# Minibinder variants against adenosylmethionine decarboxylase

The target is adenosylmethionine decarboxylase from Zavarzinia.

Target sequence: MNDQFRPSLHLLADFWDGGPLDDVALMERALVEATAACGARLLHLKLHDFGAGGGITGFALLAESHISAHSWPELGLLAVDVFVCGQSEADKALAVFRRLYRPARESVIRALRGMDPA

Starting binder: GRPHKKLTPAERERLERELDEALAEDDEAMIETGARLLDSARDIDRAGEDADLDDARFVLRLAERAIREAPDPDGPPMTVYGYVAERLRRVLAR

In silico complex, binder last:
């Protein structure tokens, strides 16, 4: 059943007033480095630059999880979603975004996934 | 858009020395060097049909060398160099 399953950690982070939020190279670096920091295997990385102040969306598909980021330069917002196996590994991935974007403020929601109600 | 800058011989030599130094230091140094290779790979890839294939081969060779010589083949830096290598292999295969 689930005797060897361990819940995964899902971090939902809003980072405010960091930057630059319209730099696709920075987001690519952040996603690759966050994947490296949490020890995950990167299967695919897709970034879309909306241009003209429209922000960037990035998605890292990992072997059993994902990391994504969305930026809104007009709001000063970077929304980061880290869903990885191993709870300490999720914090390591999020720390990469803090280091590279240096936000002024943040809020983080931590959710456990796979909690069997039975 | 914007044409990418070709790597000069001096820039190539500097990248090789930086990788030598990072291999002797630690994972943080290796990730920083990998990030510079990623910048080059991105610029080459964005050039599309105008990509400098000699630059692509050079950067790919450095990434492959990092993978071969890294003391921990499963360590965090390998994700960066693997990504660089895969991206440049696609450029060279088209």
């Amino acid at each position: 059943m689930n005797d060897q399953f361990r819940p995964s950690l899902h971090l939902l982070a809003d980072f405010w007033d960091g930057g630059p939020l319209d730099d696709v190279a920075l987001m690519e670096r952040a996603l690759v480095e966050a994947t490296a920091a949490c020890g995950a295997r990167l299967l695919h990385l897709k970034l879309h630059d909306f241009g003209a102040g429209g922000g960037i969306t990035g998605f890292a598909l990992l072997a059993e999880s994902h990391i994504s980021a969305h930026s809104w330069p007009e709001l000063g917002l970077l929304a980061v979603d880290v869903f990885v196996c191993g709870q300490s590994e999720a914090d390591k991935a999020l720390a990469v975004f803090r280091r590279l974007y240096r936000p002024a403020r943040e809020s983080v929601i931590r959710a456990l996934r796979g909690m069997d109600p039975a | 858009g914007r044409p990418h800058k070709k790597l000069t011989p001096a820039e190539r030599e500097r990248l090789e020395r930086e990788l030598d130094e990072a291999l002797a230091e630690d994972d943080e140094a290796m990730i920083e060097t990998g990030a510079r290779l990623l910048d080059s790979a991105r610029d080459i890839d964005r050039a599309g049909e105008d990509a400098d294939l000699d630059d692509a081969r050079f950067v790919l060779r450095l990434a492959e060398r990092a993978i071969r010589e890294a003391p921990d083949p499963d360590g965090p830096p390998m994700t960066v160099y693997g990504y660089v290598a895969e991206r440049l292999r696609r450029v060279l295969a088209r």

All structures and binding effects described here were predicted by computation, not measured.

Variant 1. R42W, in the binder's helix 2, ranked lower than the starting design. The arginine had lain against target A25 and formed a salt bridge with target E28. Tryptophan cannot supply that positive charge, which may have mattered in this sequence, but the variant could not be docked reliably.

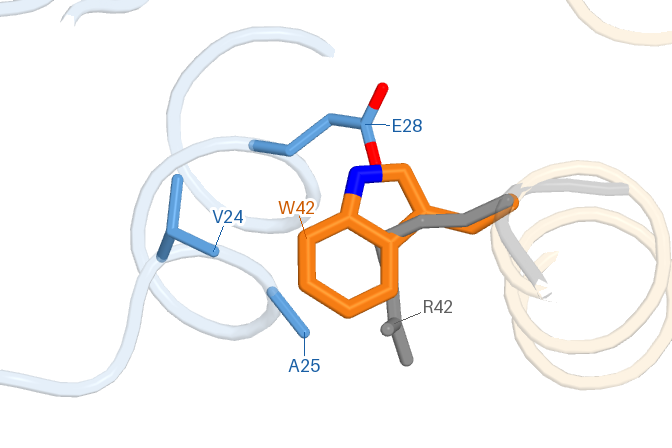
R42W overlaid on the parent's pose near target V24, A25 and E28, with the old side chain gray, the new one orange and target residues blue. Dashes in these pictures mark polar contacts in a single prediction; the text follows the consensus of the predictions, so the two can differ.

Variant 2. R42L was predicted to weaken binding greatly. Leucine likewise removed the charge that paired with target E28, and offered less surface than tryptophan in return. Its placement was again uncertain, and the parent sequence kept R42.

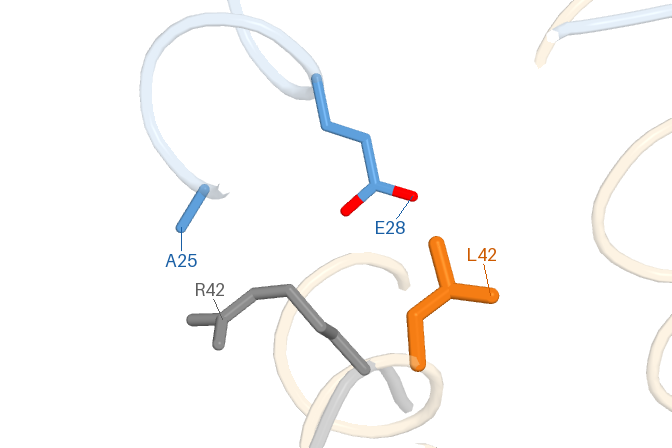
R42L overlaid on the parent's pose, with target A25 and E28.

Variant 3. P76L, in binder helix 4, ranked far lower. The proline had rested on target A36. A larger side chain or the loss of proline's backbone constraint could have disturbed the fit, but no dependable binding mode emerged to tell these apart.

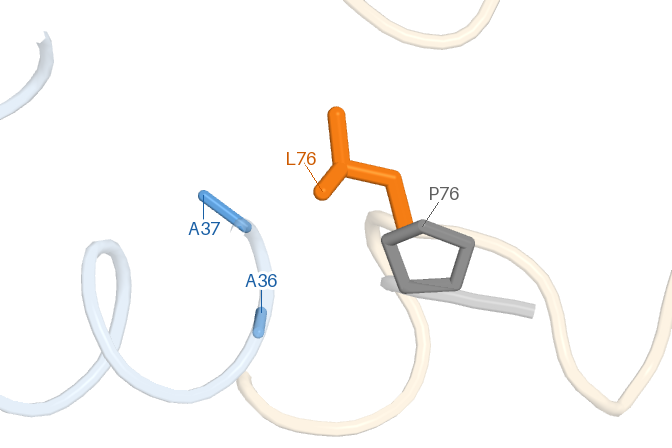
P76L beside target A36 and A37.

Variant 4. T79V, also in helix 4, was expected to enhance affinity. Valine kept the threonine's contacts with target T35 and A36 and reached target L42 as well. The swap replaced a hydroxyl with a methyl at nearly the same size, which probably suited this largely nonpolar patch. The variant became the parent sequence.

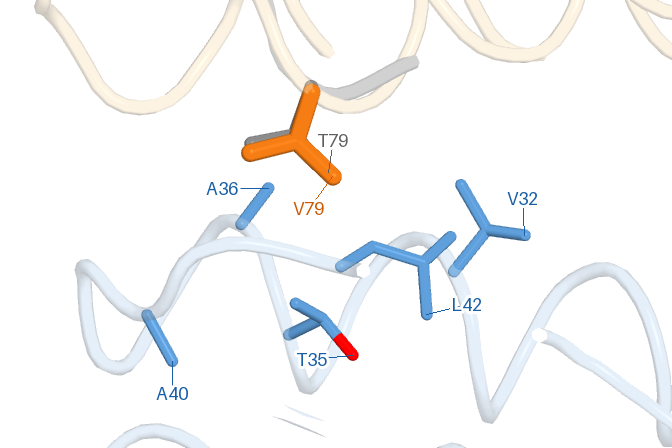
T79V with target V32, T35, A36, A40 and L42.

Variant 5. With E32M in helix 2, predicted binding was sharply reduced. The glutamate had formed a salt bridge with target R29, whereas methionine found no stable partner. Binder V79 also lost touch with target L42. A nonpolar side chain seemed a poor match for this positively charged part of the target.

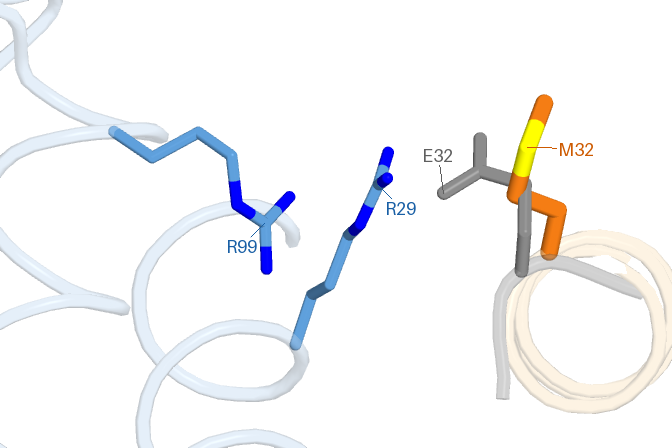
E32M with target R29 and R99.

Variant 6. A35G, in helix 2, ranked higher. Alanine had pressed against target R29, while glycine only grazed target R29 and E33. Binder E32 moved its salt bridge from target R29 to R99, binder I31 gained contact with target A36, and binder P76 lost it. Glycine usually destabilizes a helix, but removing the methyl may have let this one settle differently on the target. The parent sequence now carried T79V and A35G.

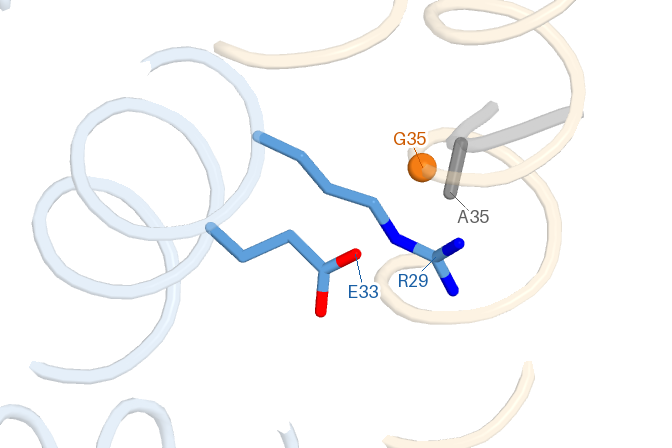
A35G next to target R29 and E33.

Variant 7. I31P was expected to reduce affinity substantially. The isoleucine, in helix 2, had packed against target E33 and A36. Proline is shorter and lacks the amide hydrogen that a helix uses for hydrogen bonding, so both packing and helix shape may have suffered. The complex was too uncertain to confirm either.

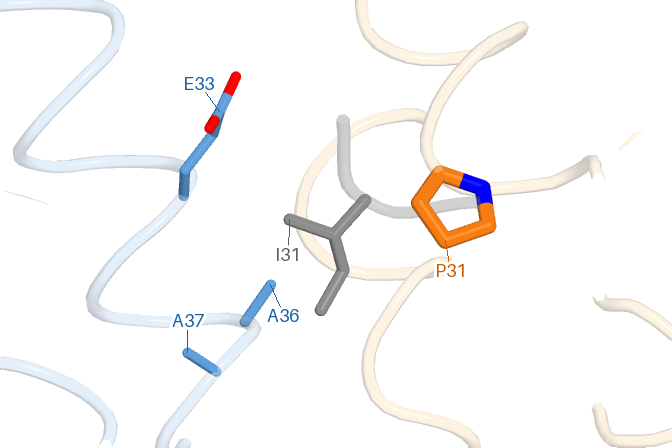
I31P with target E33, A36 and A37.

Variant 8. I31V also ranked far below the parent sequence. Valine, just one carbon smaller, still touched target E33 but no longer reached A36. Binder E32 lost its salt bridge to target R99, and an unfavorable approach between binder R36 and target R29 disappeared too. Isoleucine's full length apparently helped hold this end of the helix in place.

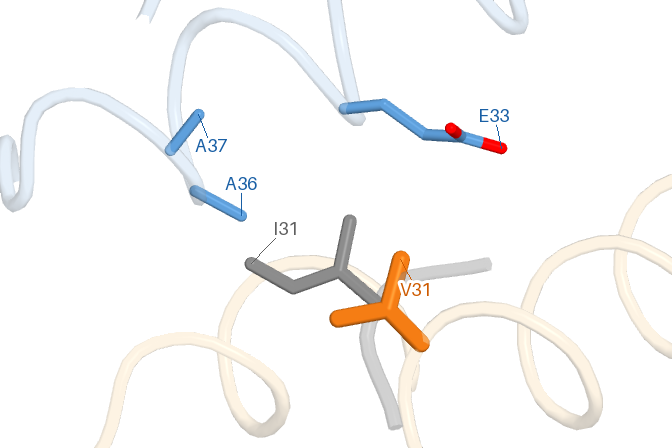
I31V with target E33, A36 and A37.

Variant 9. L38F, further along helix 2, was predicted to weaken binding. Leucine had fitted against target E28, R29 and V32, and phenylalanine kept only the first two. Although binder V80 picked up target E33, binder R42 lost both its contact with target V24 and its salt bridge to E28. The ring was probably too bulky for the space.

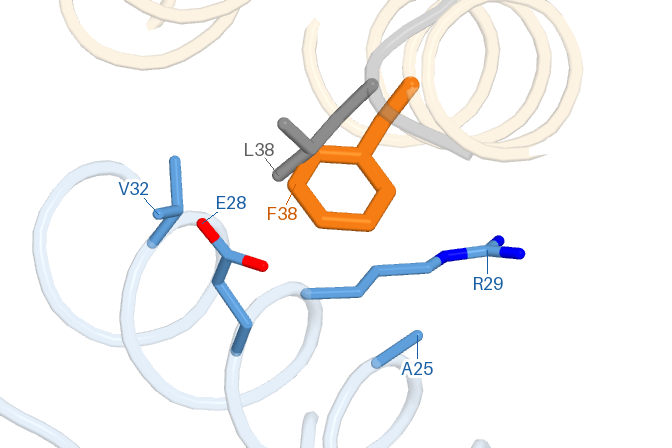
L38F among target A25, E28, R29 and V32.

Variant 10. Y83H, in helix 4, left predicted binding essentially unchanged. Histidine preserved the tyrosine's hydrogen bond to target E28 and its contact with V32, but gave up packing against target E28, L42 and L45. This suggested that the retained interactions mattered more than the ring's wider reach. The parent sequence kept Y83.

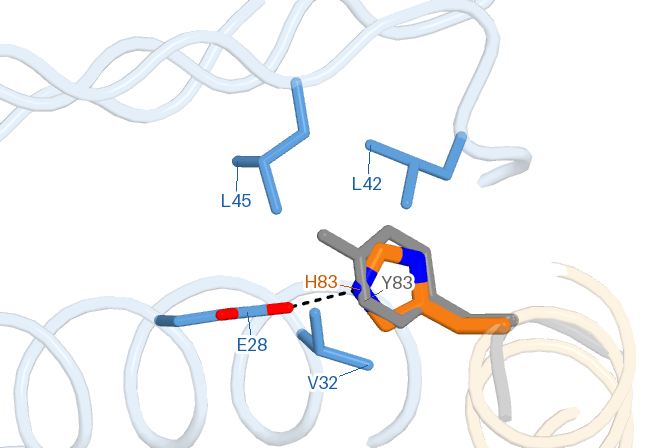
Y83H with target E28, V32, L42 and L45.

Variant 11. L38Y ranked much lower. Tyrosine made new hydrogen bonds to target E28 and the backbone of A25 but, like phenylalanine, missed target V32. Binder R42 again lost target V24 and the E28 salt bridge, and binder Y83 lost target L42. The added hydrogen bonds evidently did not make up for the disrupted packing.

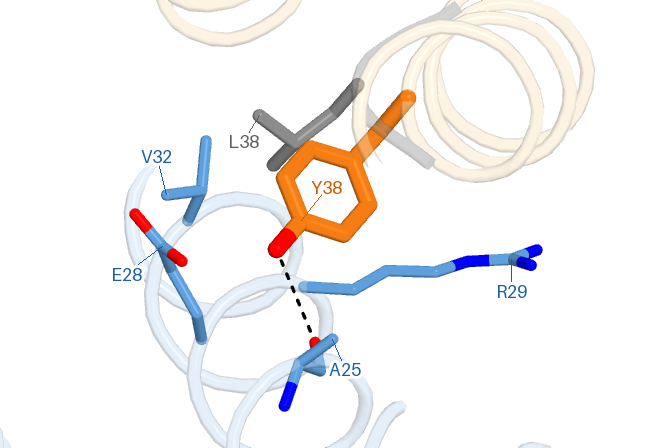
L38Y among target A25, E28, R29 and V32.

Variant 12. Predicted binding was reduced by V79N. Asparagine traded valine's packing on target T35 and A36 for a hydrogen bond to the backbone of target A40, in a loop. Together with the earlier threonine, this pointed to a preference for a nonpolar side chain here.

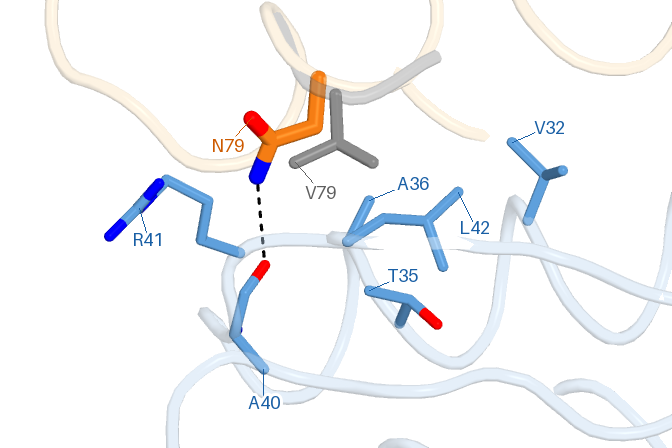
V79N with target V32, T35, A36, A40, R41 and L42.

Variant 13. I31K was predicted to weaken binding severely. Lysine might in principle have paired with target E33, but no convincing complex formed. Its flexible, charged side chain was probably a poor substitute for isoleucine's packing on target E33 and A36.

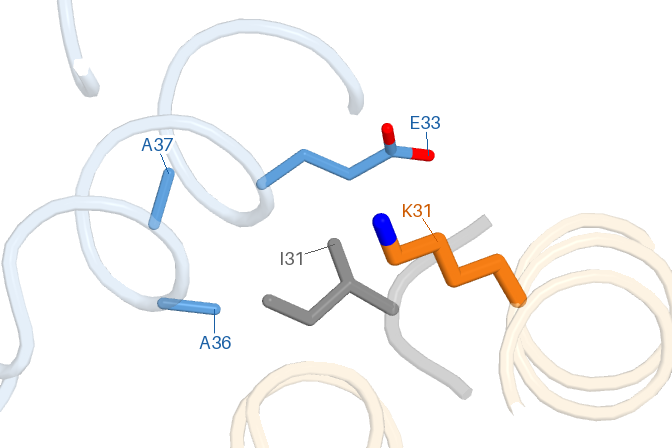
I31K with target E33, A36 and A37.

Variant 14. R42W, now made alongside T79V and A35G, was expected to enhance affinity. Tryptophan lay on target V24 and A25, as arginine had in this parent, and gave up the salt bridge to E28. Its broad ring may have covered these small nonpolar residues better. The same swap had ranked lower in variant 1, so its value seemed to depend on one or both intervening swaps. W42 joined the parent sequence.

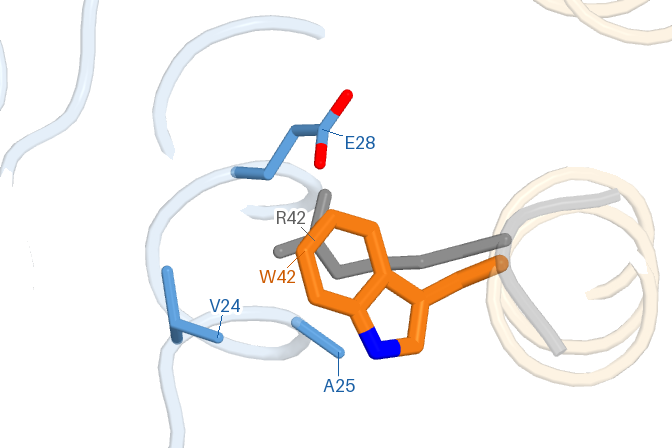
R42W with target V24, A25 and E28.

Variant 15. I31K, repeated in the parent sequence containing W42, again ranked far lower. Nothing reliable could be seen to replace the isoleucine's contacts with target E33 and A36, as the binder's position was unresolved. Tryptophan further along the helix did not make lysine any more acceptable.

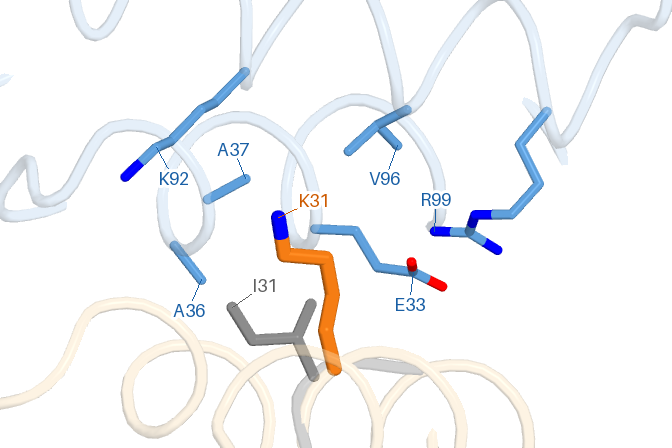
I31K overlaid on the parent's pose, with target E33, A36, A37, K92, V96 and R99.

Variant 16. E32N was expected to reduce affinity. Asparagine stayed against target R99 and hydrogen-bonded to both R29 and R99, but could not form glutamate's salt bridge. As with methionine, losing the negative charge near these arginines was the likely cost, and the swap was dropped.

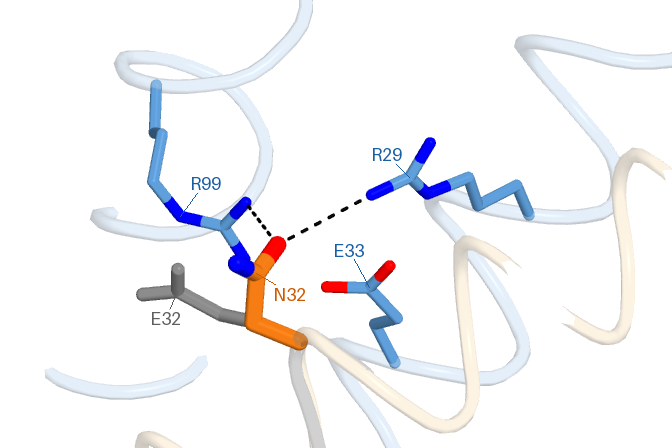
E32N with target R29, E33 and R99.

The best design was variant 14, which carried A35G, R42W and T79V. It ranked far higher than the starting design, and its interface was predicted with confidence.

Final binder: GRPHKKLTPAERERLERELDEALAEDDEAMIETGGRLLDSAWDIDRAGEDADLDDARFVLRLAERAIREAPDPDGPPMVVYGYVAERLRRVLAR

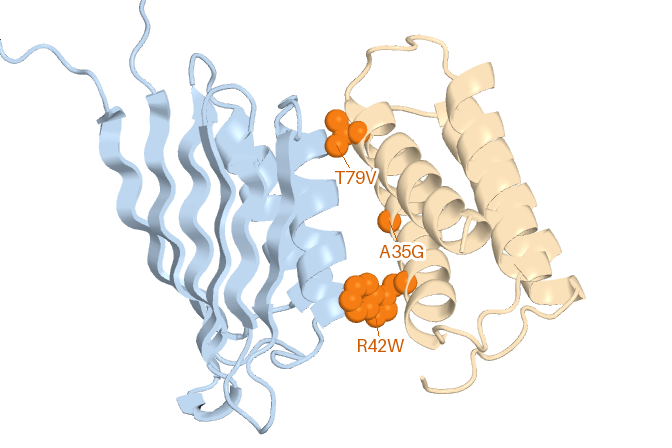
The final complex, with the target pale blue, the binder pale orange and the side chains that differ from the start as orange spheres.

The predictions favored nonpolar side chains on binder helices 2 and 4, closely fitted to the target helix running from V24 to A37. Binder position 31 needed isoleucine against target E33 and A36, position 38 favored leucine against target R29 and V32, and position 79 favored valine against target T35 and A36. Glycine beat alanine at 35, and tryptophan at 42 was preferred over target V24 and A25 only in the sequence carrying G35 and V79. Position 83 accepted tyrosine or histidine, each hydrogen-bonding to target E28.

Complementary charges accompanied this packing. Binder position 32 favored glutamate, paired with target R99. Binder D39 bridged to target R29, binder R87 bridged to target E28, and binder V80 touched target V32, although these three positions were never varied. The predictions argued against valine, proline or lysine at binder position 31, neutral residues at 32, aromatic rings at 38 and polar residues at 79. Leucine at 42 or 76 also fared poorly in the starting sequence.